# Designing a minibinder for glycine cleavage system H protein

The target is bacterial glycine cleavage system H protein.

Target sequence: MSNKPEDLRYTKEHEWLKLDGESAYIGITEYAAEQLGDVVHVELPQPNDEFNKDEAFGVVESVKSVSDMYMPVSAKVIQSNESLLENAGIINEEPYNEGWIVKILITEPTELEDLMTHDQYKEFINDEL

Starting binder: MSEEEELEERMRELLANYKTRRKEIYALYKEIREEIRKTPEQQEALAKVKAEADPESRRAVKKAFREAGMALIRKRRAEFLERAEEALRQ

Structure prediction before any mutation:
């Protein structure tokens, strides 16, 4: 999987979403991975788990901090990236590619309208500085 | 540099120096994480998360649970480093 940041949708909690028809891939941004530092552990949902928008679906833990990951849109989990269970550091190395976290089936497509574009996200993190 | 900052730096150095054996390091970290999860304190906190029906309150309770777990892992960081350094000498 290879994603261009310009083609993604973003949340204020630093998740990205890549549309794939009625499905999507979810991950965390390079900015979030840099803020966390070296990622050493993840907690992932199971296939068929269901989440509302903004509900915590997993955990990312680094050497220095821990954070929940929040579902960008209401969804049902198709699969988690099990490679992260053996090699959590992929999130730091390839946050937009091999470091994807979950693949979901979108259950409320209208919620996509609430997500930021790449330009809006860049402006958002610049204002946070 | 504080003791906590020194242990944090040792963890970063461990990961950097043993790039081809990171899977072993992650597995040991997970073992300690699981030991902490099994404590009565962590089990009680997890039960509160599962019992909270209100979405906004559940988010706050989950955050508190996660932060408490991280505090406990920090207390065991020296132990983790000892286990990891011993295993990597093999």
């Amino acid at each position: 999987m290879s994603n261009k940041p310009e083609d993604l949708r973003y949340t204020k909690e630093h998740e990205w979403l890549k549309l794939d028809g009625e499905s999507a891939y979810i991950g965390i941004t390079e900015y979030a991975a840099e803020q966390l530092g070296d990622v050493v552990h993840v907690e992932l949902p199971q296939p068929n788990d269901e989440f509302n928008k903004d509900e915590a679906f997993g955990v990312v833990e680094s050497v220095k901090s821990v954070s929940d990951m929040y579902m960008p849109v209401s969804a049902k989990v198709i699969q988690s990236n099990e490679s992260l269970l053996e090699n959590a550091g992929i999130i730091n190395e390839e946050p937009y590619n091999e470091g994807w976290i979950v693949k979901i089936l979108i259950t409320e497509p209208t919620e996509l309208e609430d997500l930021m574009t790449h330009d809006q996200y860049k402006e958002f993190i610049n204002d946070e500085l | 540099m504080s003791e906590e900052e020194e242990l944090e730096e040792r963890m970063r150095e461990l990961l950097a120096n043993y790039k081809t054996r990171r899977k072993e390091i992650y597995a040991l970290y997970k073992e300690i994480r699981e030991e902490i999860r099994k404590t009565p304190e962590q089990q009680e906190a997890l039960a509160k998360v599962k019992a909270e029906a209100d979405p906004e309150s559940r988010r706050a309770v989950k955050k508190a649970f996660r932060e408490a777990g991280m505090a406990l892992i920090r207390k065991r960081r020296a132990e983790f480093l000892e286990r990891a350094e011993e295993a990597l000498r093999q």

All structures and binding outcomes here are computed predictions, not measurements.

## Helix 2 and the interface edge

Trial 1. On binder helix 2, R22 forms a salt bridge with target E93, and K30 grazes target H41. What do R22K and K30R do together?

Prediction: They are strongly deleterious. K22 scarcely reaches target E93, while R30 hydrogen-bonds to the target's L85 backbone. Both replacements preserve charge, so side-chain shape probably matters.

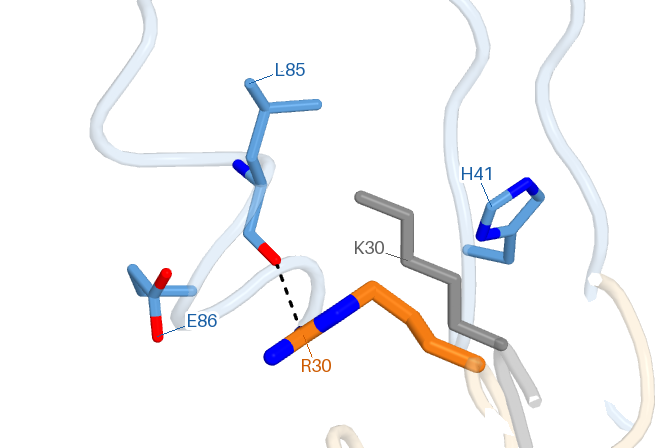
K30R near target H41, L85 and E86, with the old side chain gray, the new one orange and target residues blue. Each close-up shows one of several predicted models, with close polar atoms joined by dashes; some don't hold up in repeat predictions, and the text doesn't count them.

Trial 2. I73, on binder helix 4, only brushes target E61. How does I73Y fare?

Prediction: Binding is much less likely, and the model finds no reliable arrangement. A rigid ring may be too bulky here.

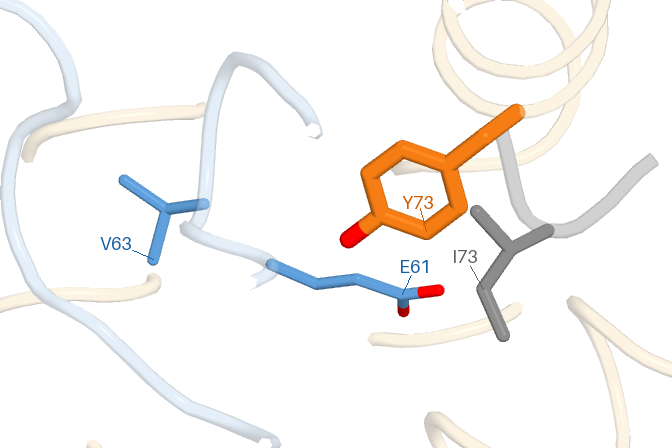
I73Y beside target E61 and V63.

Trial 3. What if R22M removes the charge that pairs with target E93?

Prediction: The replacement is strongly deleterious. M22 only grazes target E86, although binder L15 and Y26 gain packing. Arginine's charged, hydrogen-bonding tip seems better suited to this polar patch.

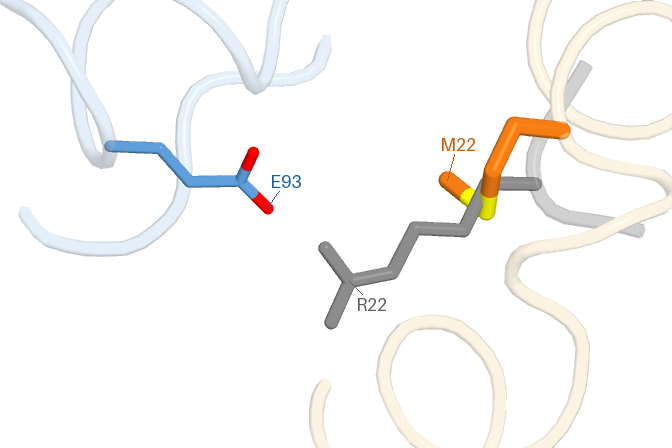
R22M with target E93.

## The central patch and its flanks

Trial 4. Binder E8, on helix 1, lies against target V63 and K64; binder M70, on helix 4, covers target E61, K64, S65 and V66. What follows from E8Q with M70F?

Prediction: The pair is beneficial, and this becomes the parent sequence. Both positions keep their partners, though binder R74 loses its hydrogen bond to the target's K64 backbone. A snugger ring or less negative charge near an acidic target could help, but the contacts do not settle it.

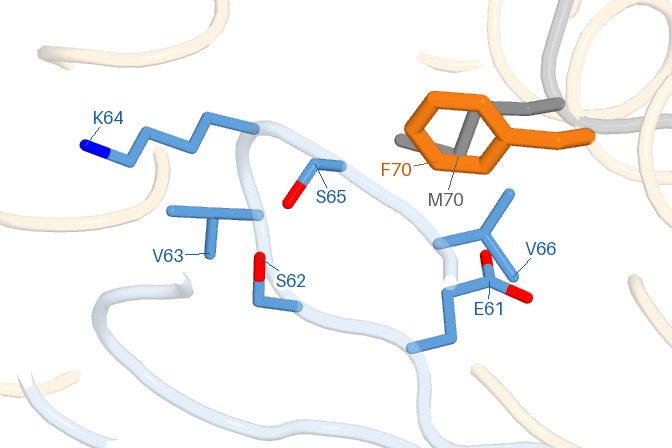
M70F against target E61 through V66.

Trial 5. Binder Y29 contacts target V40 and H41 and hydrogen-bonds to E61. Binder R59 bonds to the target's D54 backbone and rests on its Y70. How do Y29F and R59K perform?

Prediction: This variant is far less likely to bind. F29 retains only target V40, and K59 has no stable partner. Losing the hydroxyl, the guanidinium group or both may be responsible.

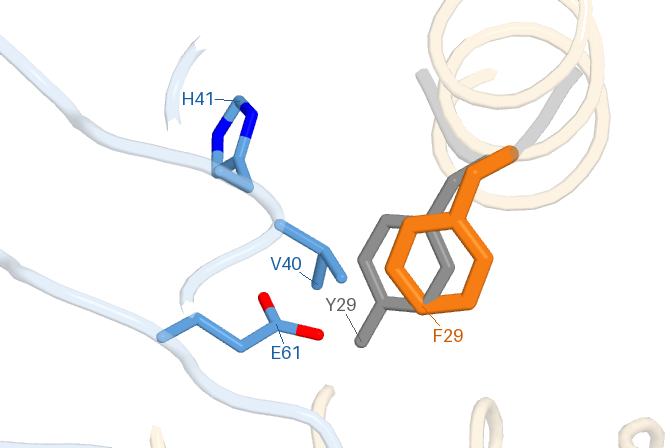
Y29F with target V40, H41 and E61.

Trial 6. R59M alters the same contact with target D54 and Y70, while F70Q replaces the ring covering target E61 and K64 through V66. What results?

Prediction: The effect is strongly deleterious, leaving the binder's placement uncertain. Methionine lacks arginine's polar tip and glutamine lacks a broad nonpolar face; either could matter.

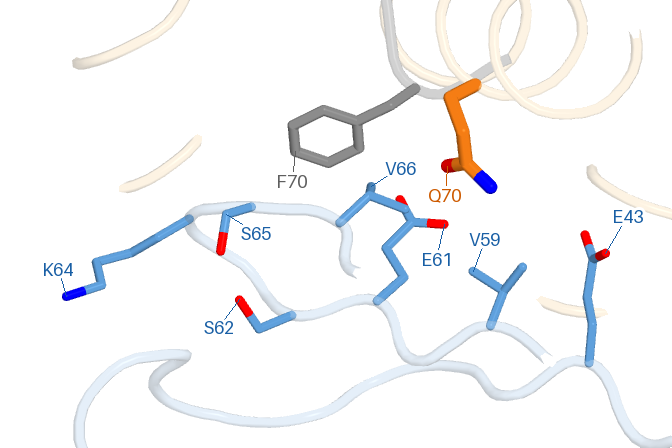
F70Q near target E61, K64, S65 and V66.

Trial 7. Binder M11 touches target V63. Binder Y26 lies against target V40 and N87 and bonds to the G89 backbone. What do M11A and Y26D do?

Prediction: By the model, binding becomes much less likely, with no dependable complex. Both replacements remove packing surface, but their effects cannot be separated here.

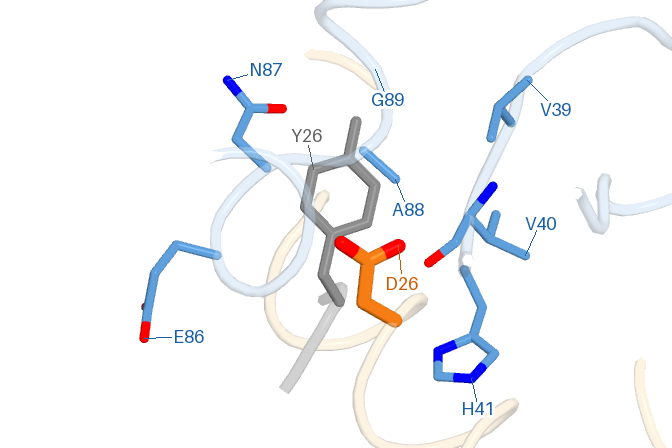
Y26D near target V40, N87, A88 and G89.

Trial 8. Binder F70 covers target E61 and K64 through V66, and binder I73 skims that same E61. What if F70L and I73F move the ring one helical turn?

Prediction: The move is strongly deleterious, and no trustworthy binding geometry emerges. Crowding at binder position 73 would fit trial 2, though leucine may also fill position 70 poorly.

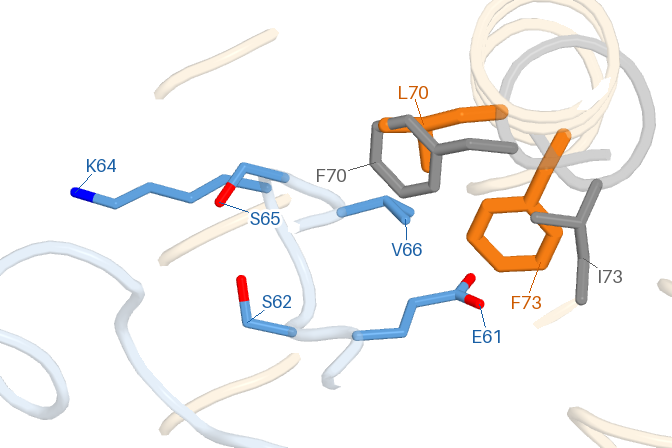
F70L and I73F with target E61, S62 and K64 through V66.

## The face of helix 2

Trial 9. Y26D again removes the ring contacting target V40, N87 and G89, now alongside I73M at the fringe of target E61. How does this pairing fare?

Prediction: It is more likely to bind and becomes the parent sequence. D26 hydrogen-bonds to the target's A88 backbone, while M73 still only grazes target E61. Binder R22 leaves target E93 to bond with the V39 backbone and lie against N87, and binder K23 gains a backbone-to-backbone bond with target E86.

The smaller aspartate may let helix 2 settle closer. The contrast with trial 7 suggests that M11A was costly there, that I73M helps here, or both.

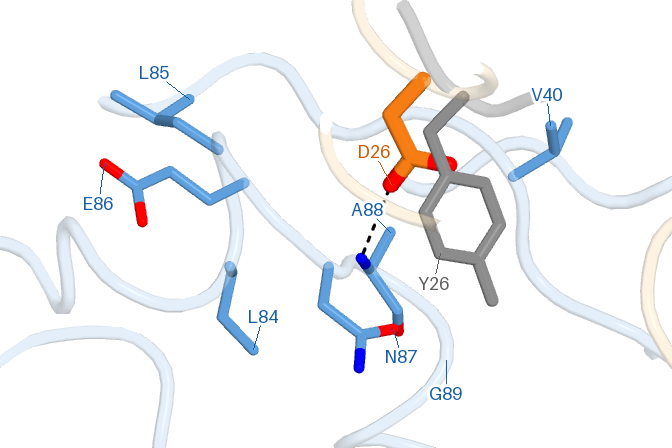
Y26D with target V40 and L84 through G89.

Trial 10. Binder R33 rests on target H41 and forms salt bridges with target E43 and E61. What is the effect of R33M?

Prediction: It is strongly deleterious, and the model cannot place the binder reliably. These neighboring carboxylates probably need a positive partner.

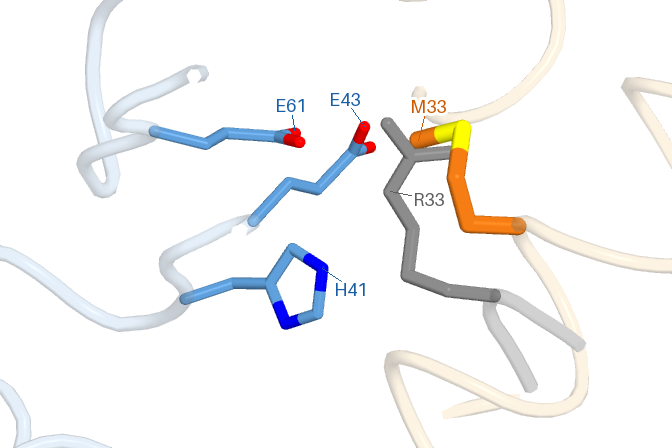
R33M among target H41, E43 and E61.

Trial 11. Binder D26 bonds to the target's A88 backbone. What happens when D26K reverses its charge?

Prediction: Binding is far less likely. K26 packs and hydrogen-bonds at target L85, but binder R22 and K23 lose their recently gained backbone bonds. The longer side chain may unseat the helix.

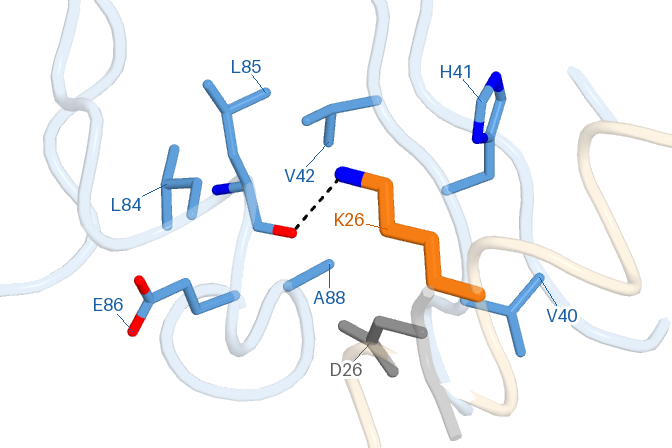
D26K near target L85, E86 and A88.

## Helix 4 and the outer contacts

Trial 12. Binder K62 hydrogen-bonds to the target's A56 backbone. What does K62H change?

Prediction: The replacement is about neutral and is not kept. H62 bonds to target D68 instead, so one polar contact may compensate for another.

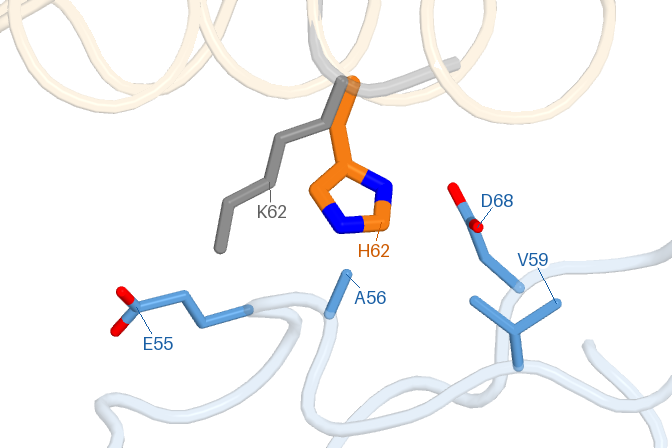
K62H with target E55, A56, V59 and D68.

Trial 13. Binder R66 touches target V59 and forms a salt bridge with target D68. How does R66T compare?

Prediction: It is beneficial and joins the parent sequence. T66 nestles against target V59 and V66 and hydrogen-bonds to D68. Binder K62 leaves target A56 and takes over the salt bridge. Threonine's methyl and hydroxyl seem well matched to valines beside a carboxylate.

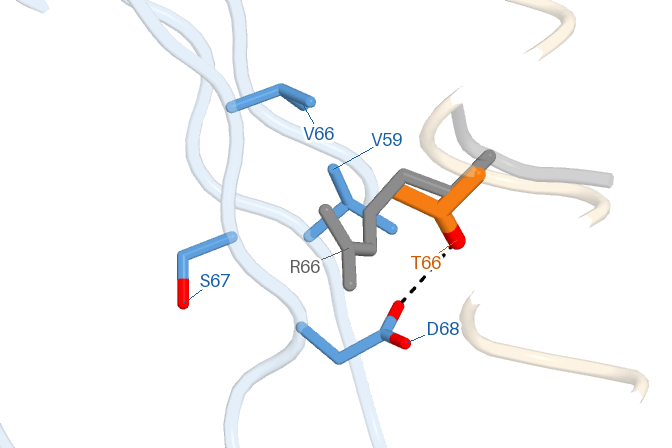
R66T with target V59, V66, S67 and D68.

Trial 14. Binder Q8 touches target V63 and K64, while binder R59 pairs with target E13 and contacts D54 and Y70. What comes of Q8N with R59T?

Prediction: The design is much less likely to bind. N8 keeps only target V63. T59 retains target Y70 and bonds to the A56 backbone, but loses E13 and D54. Shorter reach at either position may explain the drop.

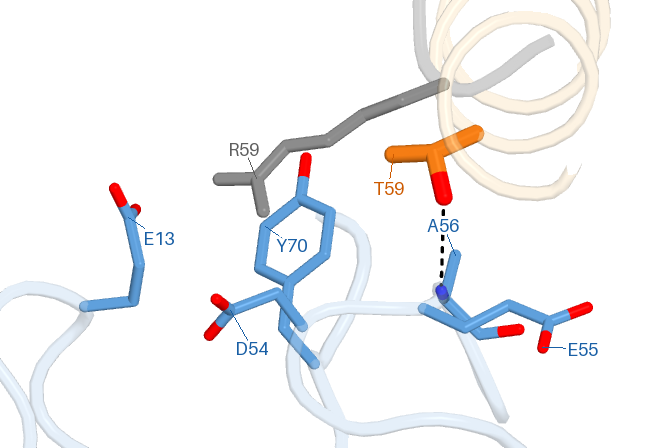
R59T near target E13, D54, A56 and Y70.

Trial 15. Q8N shortens the side chain beside target V63 and K64, and Y29A removes the ring on target V40, H41 and E61. What is their joint effect?

Prediction: It is strongly deleterious, with no convincing docked structure. Lost tyrosine contacts would fit trial 5, but neither trial isolates binder position 29.

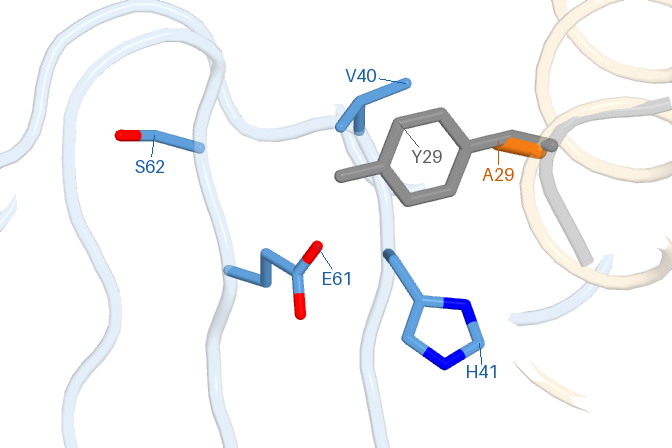
Y29A, laid onto the parent sequence's pose, with target V40, H41, E61 and S62.

Trial 16. Binder R37 and K62 form salt bridges with target E43 and D68, respectively. How do R37N and K62R fare?

Prediction: Binding is about as likely as before, and the parent sequence stays. N37 hydrogen-bonds to target E43, while R62 keeps the bridge and adds packing against target A56. Both acids remain engaged, which may explain the tolerance.

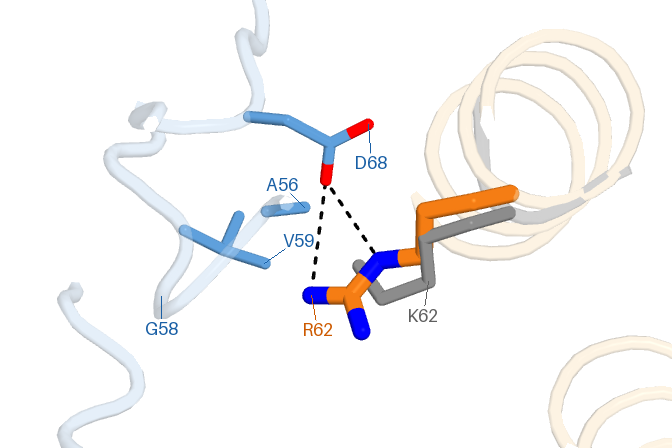
K62R with target A56, G58, V59 and D68.

## The whole interface

The best design carries E8Q, Y26D, R66T, M70F and I73M and, by the model, is far more likely to bind than the starting binder.

Final binder: MSEEEELQERMRELLANYKTRRKEIDALYKEIREEIRKTPEQQEALAKVKAEADPESRRAVKKAFTEAGFALMRKRRAEFLERAEEALRQ

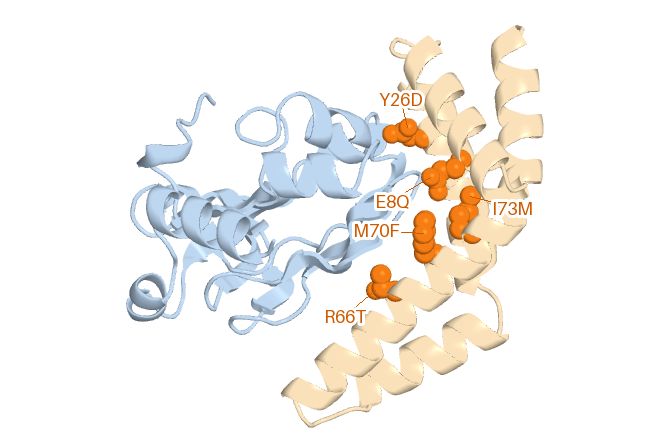
The final complex, with the target pale blue, the binder pale orange and side chains that differ from the start as orange spheres.

On binder helix 2, the predictions favor R33 against target E43 and E61, arginine at 22 and a short aspartate at 26 for bonds to the target backbone, and probably Y29 for its ring and hydroxyl. On helix 4, they favor a compact T66 by the target's valines and D68, while binder position 62 accepts several polar side chains. Paired replacements give less direct support to the binder's long R59, aromatic F70 and flexible M73, and to its Q8 and M11 against target V63.

The predictions argue against methionine at binder positions 22 and 33, lysine at 26 and aromatic rings at 73. They also advise caution in shortening side chains at 8, 11, 29 and 59, even when charge is preserved.